# Swapping side chains on a nanobody against human riboflavin kinase

A tyrosine sits in a loop of human riboflavin kinase, offering a binder both an aromatic ring to lean against and a hydroxyl to hydrogen-bond with. The starting nanobody met it with residues from each of its binding loops, CDR1, CDR2 and CDR3.

Target sequence: MRHLPYFCRGQVVRGFGRGSKQLGIPTANFPEQVVDNLPADISTGIYYGWASVGSGDVHKMVVSIGWNPYYKNTKKSMETHIMHTFKEDFYGEILNVAIVGYLRPEKNFDSLESLISAIQGDIEEAKKRLELPEHLKIKEDNFFQVSKSKIMNGH

Starting nanobody: EVQLVESGGGLVQPGGSLTLSCAASGFTIRYFDMAWYRQAPGKKRELVAYIKDDGDTNYMKSVKGRFTISRDNAKNSVYLQMNSLRAEDTAVYYCAAITRFYNFRYWGQGTLVTVSS

Co-folded model of the target and the binder:
């Protein structure tokens, strides 16, 4: 896919993440403008990659790209699950994301149990694929190093 | 054991009113966005109204001003007040709990609303 890796950053905003947090799978969301800039060639589906919050460490992530349920297939949604337990909410912090791979298309779920099982399986597969050398290189990309270099940005 | 159970549907004359209720069990609605959808015979299921976990609401154009969605987190319930009903409002109405993550919608069984002309 010629558009991957895809890099984006933006301030974390409130979204559907509170419901998924109740399910044990909290998500972080970008402002609508960041999501609107997604290339058209990035189709809906389940993706994996790397994420950091502010100047924090880079973690594995999965991201769900779908059609926003409130807009007649005219706006995409992007819901990121970072594979790290944060001690406190980080609304207002900068979310840094690199999407490096495609897992699978969206599918329908008849139950909460089947949804949770699918999410857990995708997390396990993403963890495995993120150990590939070509994806590990993106973890160390300057995109994430600039995020960590607050002191050097004092000018 | 997760359930959404709609009630309050029925037959009503044009210009009349109905209140639909949706009771959740097996989970709490507190942190979920909740919605009402409807499906008329031969048509696709369409979003009627939603209410976010913070109370923000939105309505499809044809029902705005006539329908009001509300939530009572303490009763684990969602409501749709339908006023000034029209024949085109005839449909099965479904309650839904929504997450954008994995685009999941958990559906109730539906309740039939018939507006006779």
């Amino acid at each position: 896919m010629r558009h991957l890796p895809y890099f984006c950053r933006g301030q974390v905003v409130r979204g559907f993440g509170r419901g998924s947090k109740q399910l044990g799978i909290p998500t972080a969301n970008f402002p609508e403008q960041v999501v609107d800039n997604l290339p058209a060639d990035i189709s809906t589906g389940i993706y994996y990659g790397w994420a950091s919050v502010g100047s924090g460490d880079v973690h594995k992530m999965v991201v769900s790209i779908g059609w926003n349920p409130y807009y007649k297939n005219t706006k995409k949604s992007m819901e990121t699950h970072i594979m790290h337990t944060f001690k406190e909410d980080f609304y207002g912090e900068i979310l840094n994301v690199a999407i490096v791979g495609y897992l699978r298309p969206e599918k329908n779920f008849d139950s909460l149990e089947s949804l949770i099982s699918a999410i857990q399986g995708d997390i396990e597969e993403a963890k495995k694929r993120l150990e590939l050398p070509e994806h590990l290189k993106i973890k160390e990309d300057n995109f994430f190093q600039v995020s960590k270099s607050k002191i050097m940005n004092g000018h | 054991e997760v359930q959404l159970v709609e009630s309050g549907g029925g037959l009503v004359q044009p210009g009349g009113s109905l209140t639909l209720s949706c009771a959740a069990s097996g989970f709490t609605i507190r942190y979920f966005d909740m919605a009402w959808y409807r499906q008329a015979p031969g048509k696709k299921r369409e979003l009627v109204a939603y209410i976010k976990d913070d109370g923000d609401t939105n309505y499809m154009k044809s029902v705005k001003g006539r329908f009001t969605i509300s939530r009572d987190n303490a009763k684990n319930s969602v409501y749709l007040q339908m006023n000034s009903l029209r024949a085109e409002d005839t449909a099965v109405y479904y309650c839904a709990a929504i997450t954008r993550f994995y685009n999941f919608r958990y559906w109730g069984q539906g309740t039939l609303v018939t507006v006779s002309s």

Numbering runs sequentially along each chain rather than by an antibody scheme, making that target residue Tyr70. Every structure and change in binding described here was computed, and none was measured. Each variant was built on, and compared with, the current lead, meaning the best design up to that point.

## F32Y and I98V

Binder Phe32 lay against target Gly19 and Gln22, and binder Ile98 against target Tyr70. Adding a hydroxyl to the first and shortening the second left predicted binding about the same, and neither swap was kept. Tyr32 held only target Gln22, and Val98 hardly reached target Tyr70. Gains elsewhere, including a salt bridge from binder Asp33 to target Arg14, may have compensated.

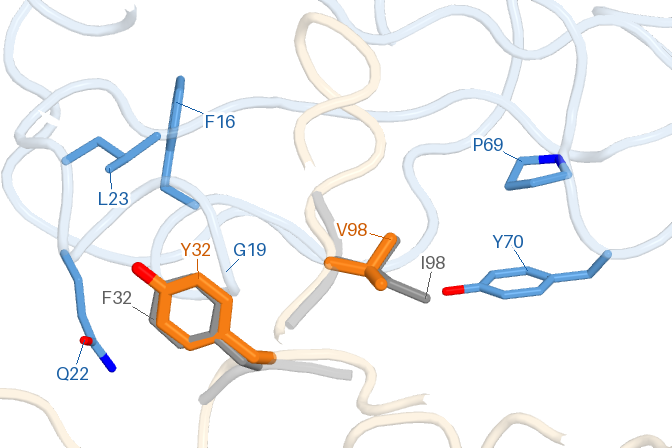
F32Y and I98V near target Gly19, Gln22 and Tyr70, with old side chains gray, new ones orange and target residues blue. Only one of the repeated predictions is pictured each time, with dashes for its possible hydrogen bonds; the description keeps to bonds found in a majority of the models.

## T28N and R100P

Binder Thr28 grazed target Gln22, while binder Arg100 rested on target Phe16 and Glu79. The variant was predicted to bind about as tightly as the current lead, which stayed. Pro100 kept both partners and added target Pro69, suggesting that the positive charge was dispensable. Asn28 hydrogen-bonded to target Gln22 through its backbone.

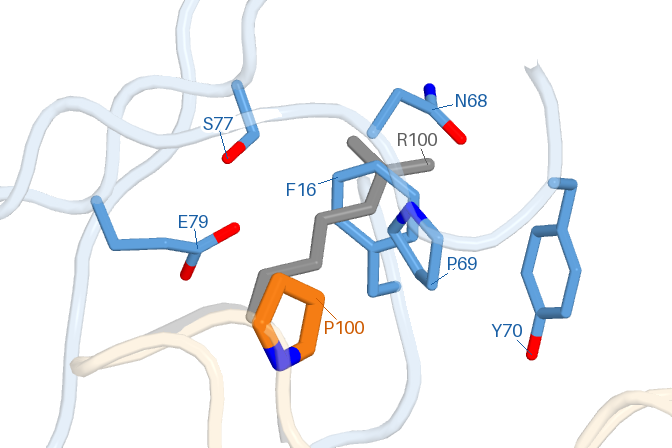
R100P beside target Phe16, Pro69 and Glu79.

## T28S

This swap removed a methyl group from binder Thr28, at the fringe of target Gln22. Predicted binding hardly moved, and threonine stayed. Serine made no lasting target contact, consistent with a peripheral position.

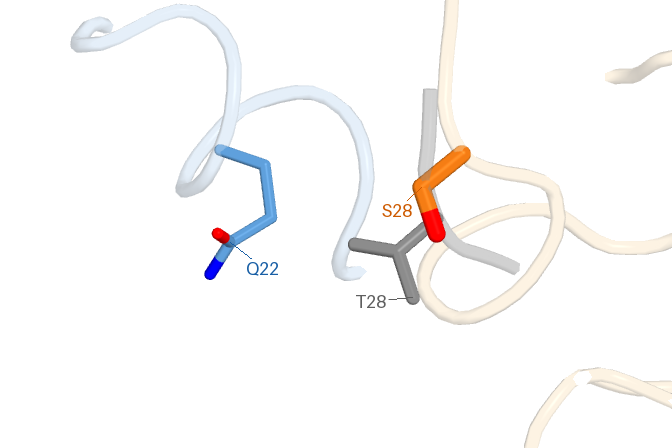
T28S near target Gln22.

## Y31F and F101L

Binder Tyr31 leaned on target Arg18 and shared a backbone hydrogen bond with target Gly19. Binder Phe101 nestled among target Ile25, Thr27, Ser64, Glu79, His81 and Ile119. Together the swaps were predicted to destabilize the complex and were dropped. The variant could not be placed reliably, so its contacts were unknown. Leucine may have underfilled the ring's pocket, but that swap was not isolated.

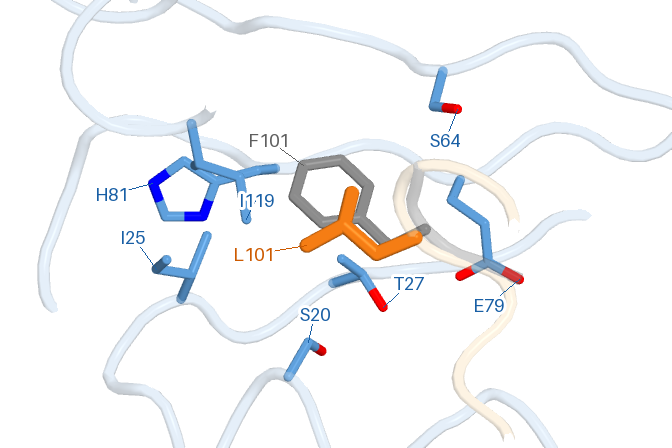
F101L among target Ile25, Thr27, His81 and Ile119.

## F32Y

Binder Phe32, against target Gly19 and Gln22, now became tyrosine on its own. This variant was predicted to bind more weakly and was set aside. Tyr32 only brushed target Gln22 and Leu23, and binder Tyr31 lost its backbone bond to target Gly19. The hydroxyl perhaps disturbed the loop's fit, although the contacts did not settle why no cost appeared alongside I98V.

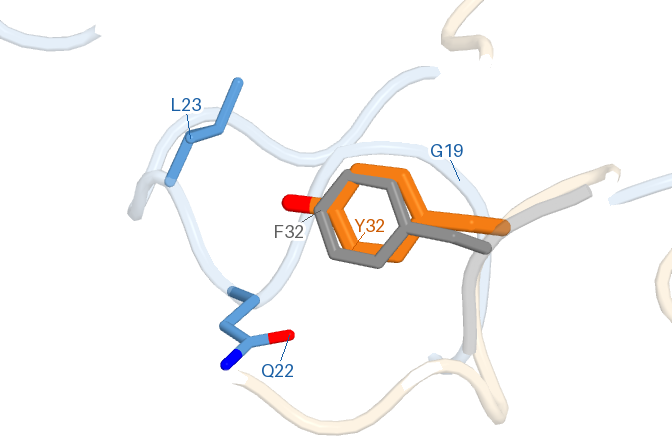
F32Y beside target Gly19, Gln22 and Leu23.

## D56S and T99I

Neither binder Asp56 nor Thr99 had a consistent partner on the target. With serine and isoleucine there, the nanobody was predicted to bind slightly more tightly and became the current lead. Ser56 still had no partner, while Ile99 lightly touched target Leu23, Leu112 and Leu115. A nonpolar side chain plausibly suited those leucines, though removing the aspartate's charge could also have helped.

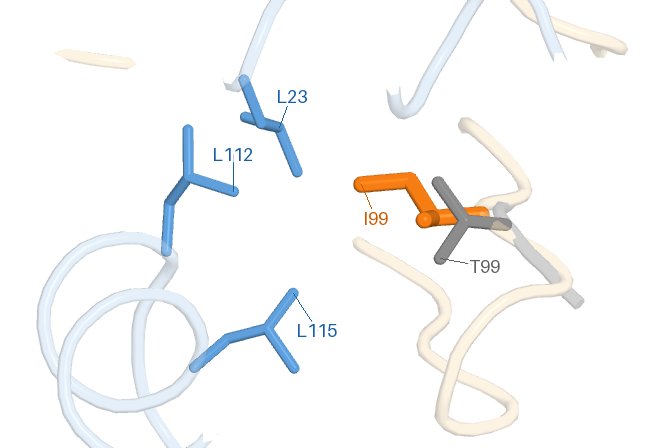
T99I near target Leu23, Leu112 and Leu115.

## D33M and F104W

Binder Asp33 hydrogen-bonded to target Tyr70, and binder Phe104 covered target Phe109, Ser111, Leu112 and Leu115. No clear change in stability was predicted, so the current lead stood. Met33 lay against target Phe16 and Tyr70. Trp104 retained most of the old patch and hydrogen-bonded to the backbone of target Phe109. Losses elsewhere, including binder Arg100's salt bridge to target Glu79, may have cancelled any benefit.

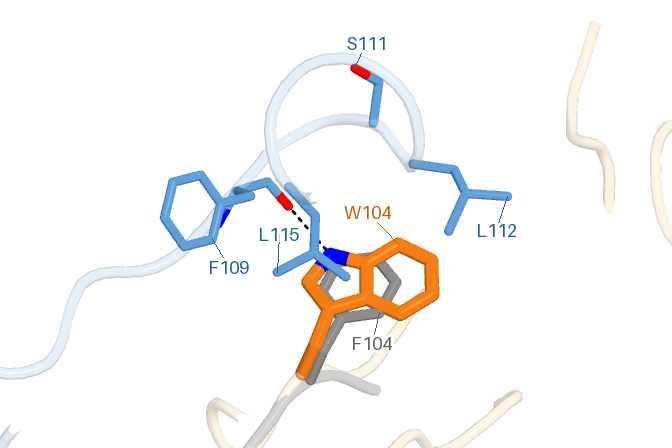
F104W beside target Phe109, Ser111, Leu112 and Leu115.

## F32Q and I98G

In the current lead, binder Phe32 contacted target Gly19, and binder Ile98 contacted target Tyr70. With glutamine and glycine in their places, the variant was predicted to bind far more weakly and was discarded. No dependable arrangement of the complex emerged. Both swaps removed hydrophobic bulk, and glycine may also have loosened CDR3, but their effects could not be separated.

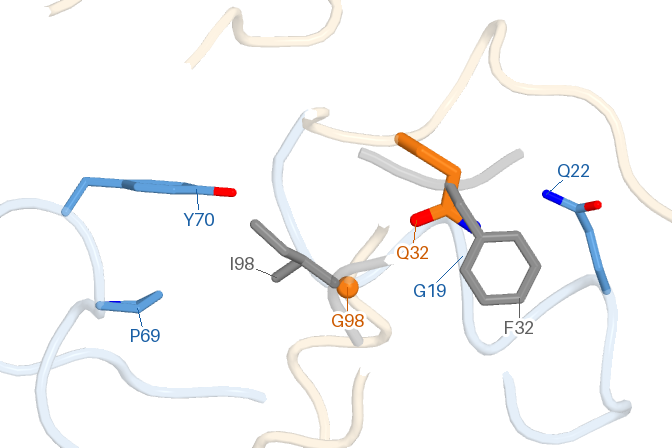
F32Q and I98G near target Gly19, Gln22, Pro69 and Tyr70.

## K52I and Y102I

Binder Lys52 had no regular target contact. Binder Tyr102 sat among target Ile46, Phe109, Leu115 and Ile119, hydrogen-bonding to target Asp122 and, through its backbone, to target Ser64. Isoleucine at both positions was predicted to destabilize the complex greatly, and the pair was rejected. The binding geometry was uncertain. Losing the tyrosine was the likelier cause, since isoleucine has neither its broad ring nor its hydroxyl.

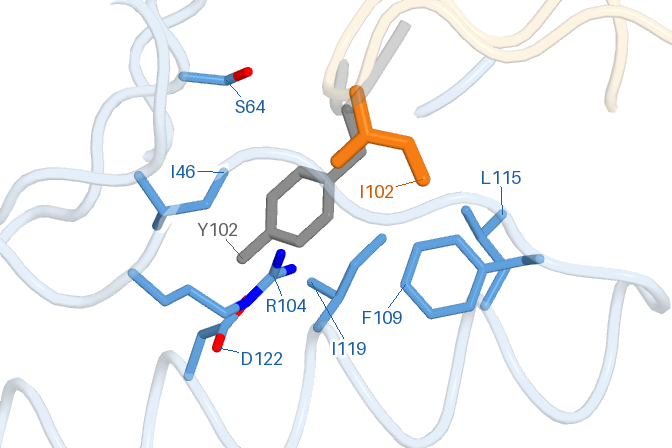
Y102I among target Ile46, Ser64, Phe109 and Asp122.

## Y31F and I98V

These swaps revisited binder Tyr31, beside target Arg18 and Gly19, and binder Ile98, on target Tyr70. The combination was predicted to bind more tightly and became the current lead. Phe31 rested on target Arg18 and Gln22 without the old backbone bond, and Val98 just reached target Pro69. Meanwhile binder Tyr50 gained contact with target Pro69, and binder Lys52 and Ser56 with target Tyr70. Closer seating of CDR2 may explain the gain, which belonged to the pair: each swap had appeared earlier, in other company, without improvement.

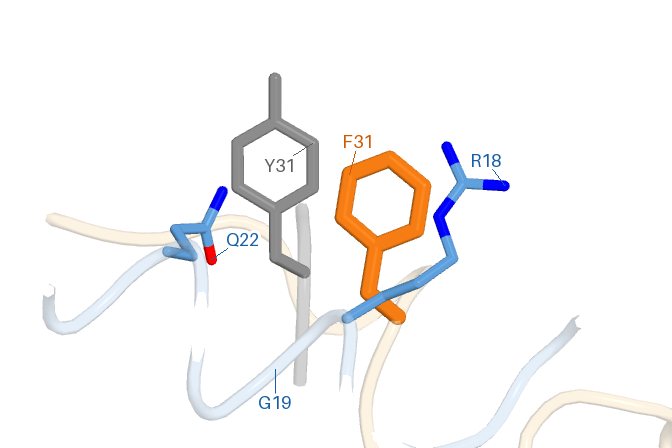
Y31F beside target Arg18, Gly19 and Gln22.

## F104L

Leucine replaced the binder ring that spanned target Phe109, Ser111, Leu112 and Leu115. Weaker binding was predicted, so Phe104 stayed. Leu104 reached only target Leu115, and binder Tyr102 lost touch with target Phe109. Since tryptophan had been tolerated, this patch seemed to need a broad aromatic surface as well as hydrophobicity.

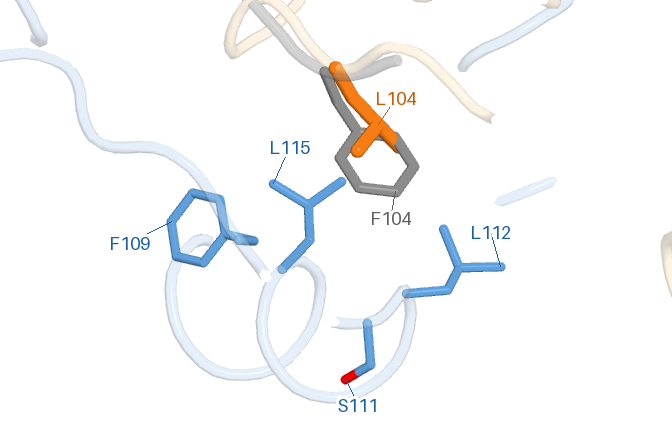
F104L near target Phe109, Leu112 and Leu115.

## K52I and R105Y

Binder Lys52 now formed a salt bridge with target Glu32 and lay along target Tyr70, while binder Arg105 skimmed target Pro69. The swaps left predicted stability essentially level and were not adopted. Ile52 met target Phe16 and Tyr105 settled on target Pro69, while CDR1 traded some contacts for others. This tolerance of K52I, although in a newer lead, pointed further toward Y102I as the source of the earlier large loss.

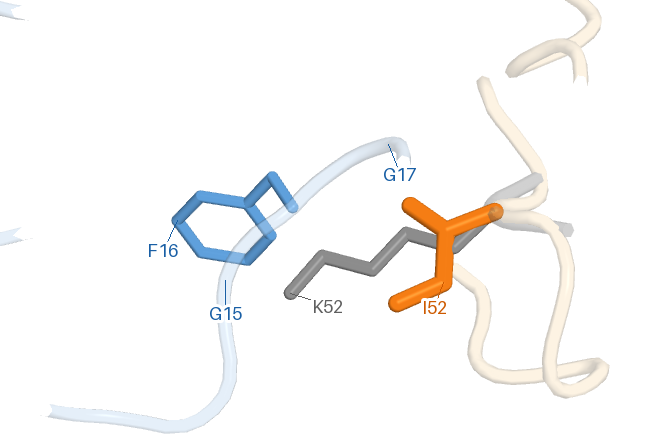
K52I near target Gly15, Phe16 and Gly17, with the old binder overlaid on the new pose.

## F31Y and N58D

Binder Phe31 touched target Arg18 and Gln22, and binder Asn58 lay against target Tyr70, hydrogen-bonding to its backbone. The variant was predicted to bind much like the current lead, which remained. Tyr31 kept target Arg18, and Asp58 exchanged the hydrogen bond for a salt bridge to target Lys72. Binder Lys64 also came near that positive charge, and binder Arg100 lost its bridge to target Glu79, possibly offsetting the gain.

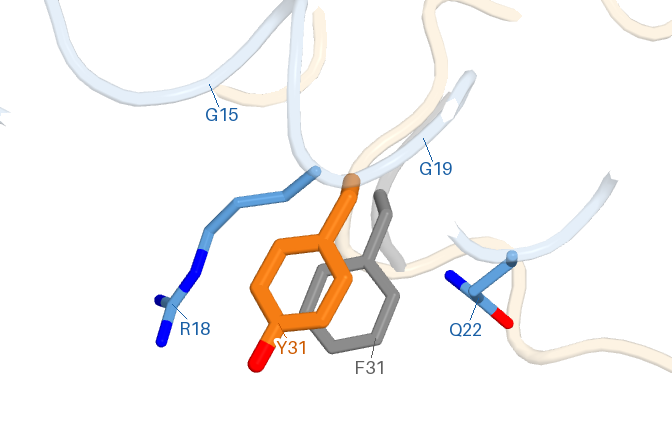
F31Y beside target Arg18, Gly19 and Gln22.

## S56W

Binder Ser56, a small residue against target Tyr70, became tryptophan. The swap was predicted to destabilize the complex and was dropped. Trp56 still touched that tyrosine, but binder Thr57 and Tyr59 lost their backbone hydrogen bonds to target Tyr70 and Lys72, respectively. The bulky indole probably kept CDR2 from lying close to the target loop.

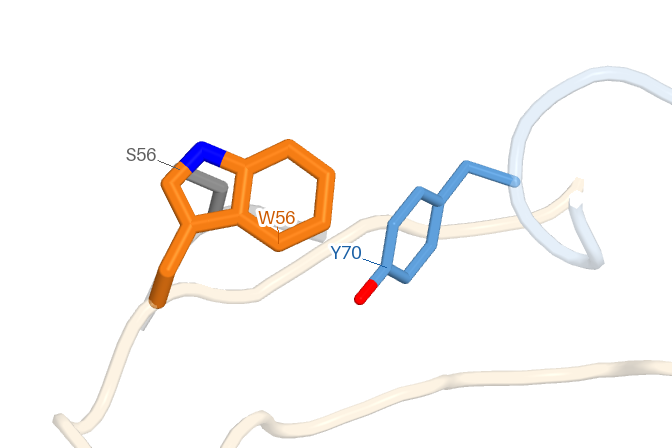
S56W next to target Tyr70.

## K52D and N58D

Aspartates replaced binder Lys52, which paired with target Glu32, and binder Asn58, which bonded to the backbone of target Tyr70. Much weaker binding was predicted, and the current lead was retained. The nanobody shifted: Asp58 now paired with target Arg14, while Asp52 only grazed target Arg18, Gly19 and Lys21. K52I and N58D had each been tolerated in other pairs, so a negative charge facing target Glu32, or the combined acidity, was a plausible cause.

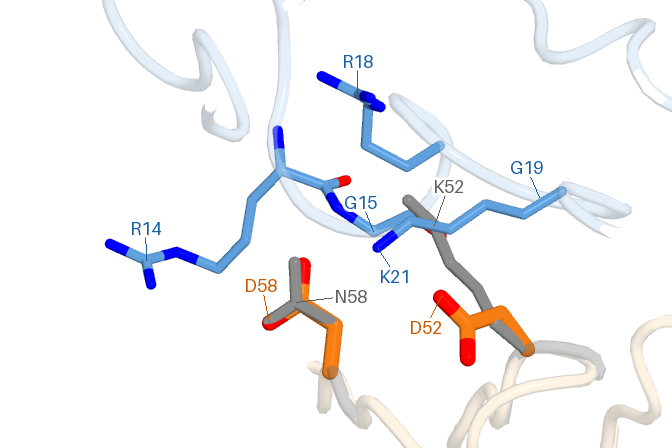
K52D and N58D near target Arg14, Gly15, Arg18 and Lys21, with the old binder overlaid on the new pose.

## F31Q

Binder Phe31, against target Arg18 and Gln22, gave way to glutamine. This swap was predicted to stabilize the complex, and the variant became the current lead. Gln31 kept both neighbors, restored the backbone bond to target Gly19 and added a hydrogen bond to target Gln22. A flexible amide, able to donate and accept hydrogen bonds, probably suited this polar stretch better than a ring.

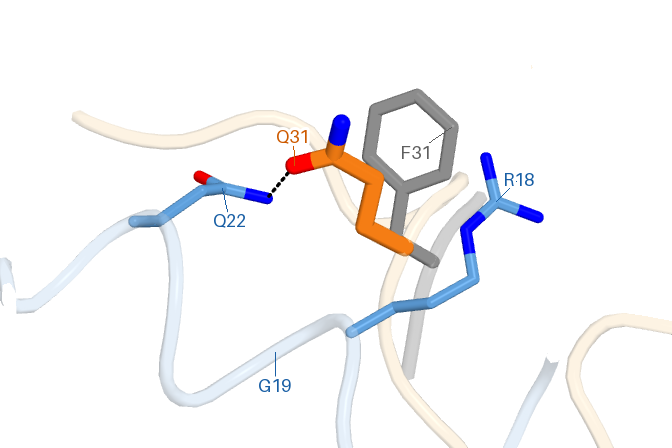
F31Q beside target Arg18, Gly19 and Gln22.

## S56L and R100F

Binder Ser56 touched target Tyr70. Binder Arg100 stretched across target Phe16, Asn68, Pro69 and Ser77 and formed a salt bridge with target Glu79. Predicted binding was about unchanged, and neither swap went forward. Leu56 scarcely met target Tyr70, while Phe100 covered the same residues as arginine without the charge. As with proline, covering this surface appeared to matter more than the salt bridge.

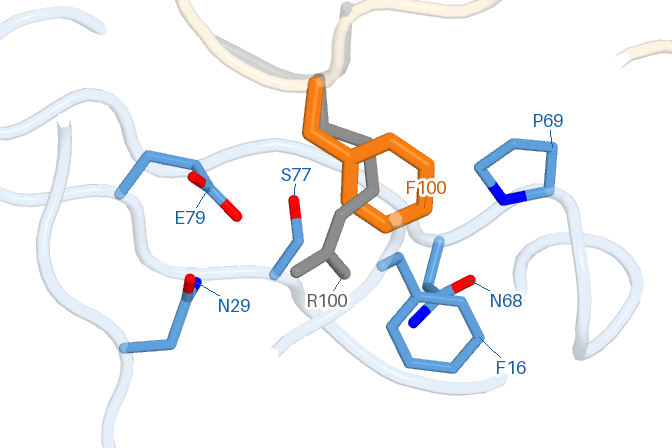
R100F among target Phe16, Asn68, Pro69, Ser77 and Glu79.

## T57M

Methionine replaced binder Thr57, whose backbone hydrogen-bonded to target Tyr70. The variant was predicted to bind more weakly, so threonine stayed. The backbone bond survived, leaving no local explanation. Farther away, binder Gln31 lost its hydrogen bond to target Gln22 and binder Ile99 left target Leu23, hinting at an indirect effect on how the nanobody sat.

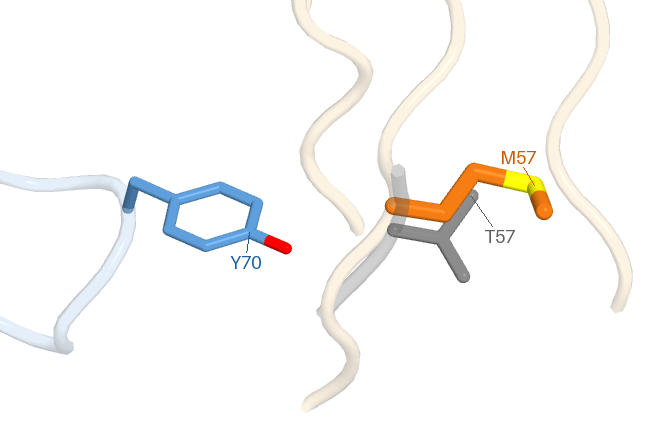
T57M next to target Tyr70.

## The resulting design: Y31Q, D56S, I98V and T99I

The best design overall was the F31Q variant, which also carried D56S, I98V and T99I. It was predicted to bind far more tightly than the start, with moderate confidence in the modelled interface.

Final sequence: EVQLVESGGGLVQPGGSLTLSCAASGFTIRQFDMAWYRQAPGKKRELVAYIKDDGSTNYMKSVKGRFTISRDNAKNSVYLQMNSLRAEDTAVYYCAAVIRFYNFRYWGQGTLVTVSS

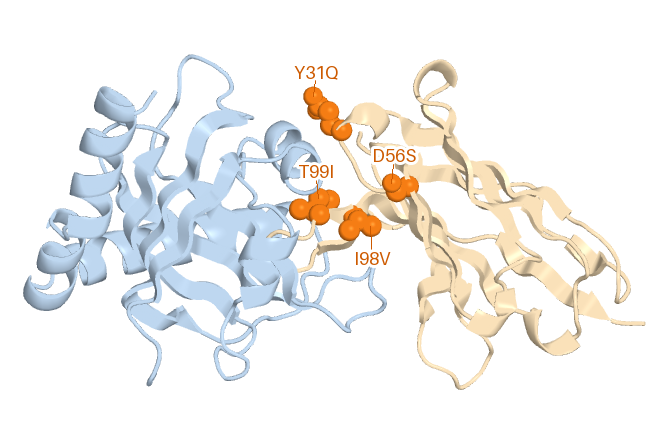
The whole final complex, with the target pale blue, the binder pale orange and the Y31Q, D56S, I98V and T99I side chains as orange spheres.

## What this target wants from a binder

The predictions favored an aromatic core in the binder's CDR3: Phe101 in the pocket around target Ile25 and His81, Tyr102 reaching target Asp122, and a broad ring at 104 over target Phe109 and Leu115. Every variant with an aliphatic replacement there was predicted to bind more weakly, though only F104L was tested alone.

Around that core, they favored binder Gln31 bonding to target Gln22, phenylalanine at binder position 32, and nonpolar side chains at 98 and 99, the last two supported only by paired swaps. They also favored CDR2 lying close along target Tyr70 and Lys72, with a modest side chain at binder position 56 and threonine at 57. Binder positions 28 and 100 accepted varied chemistry.

The predictions argued against tryptophan at binder position 56, aspartates at both 52 and 58, and stripping hydrophobic bulk from 32 and 98 together.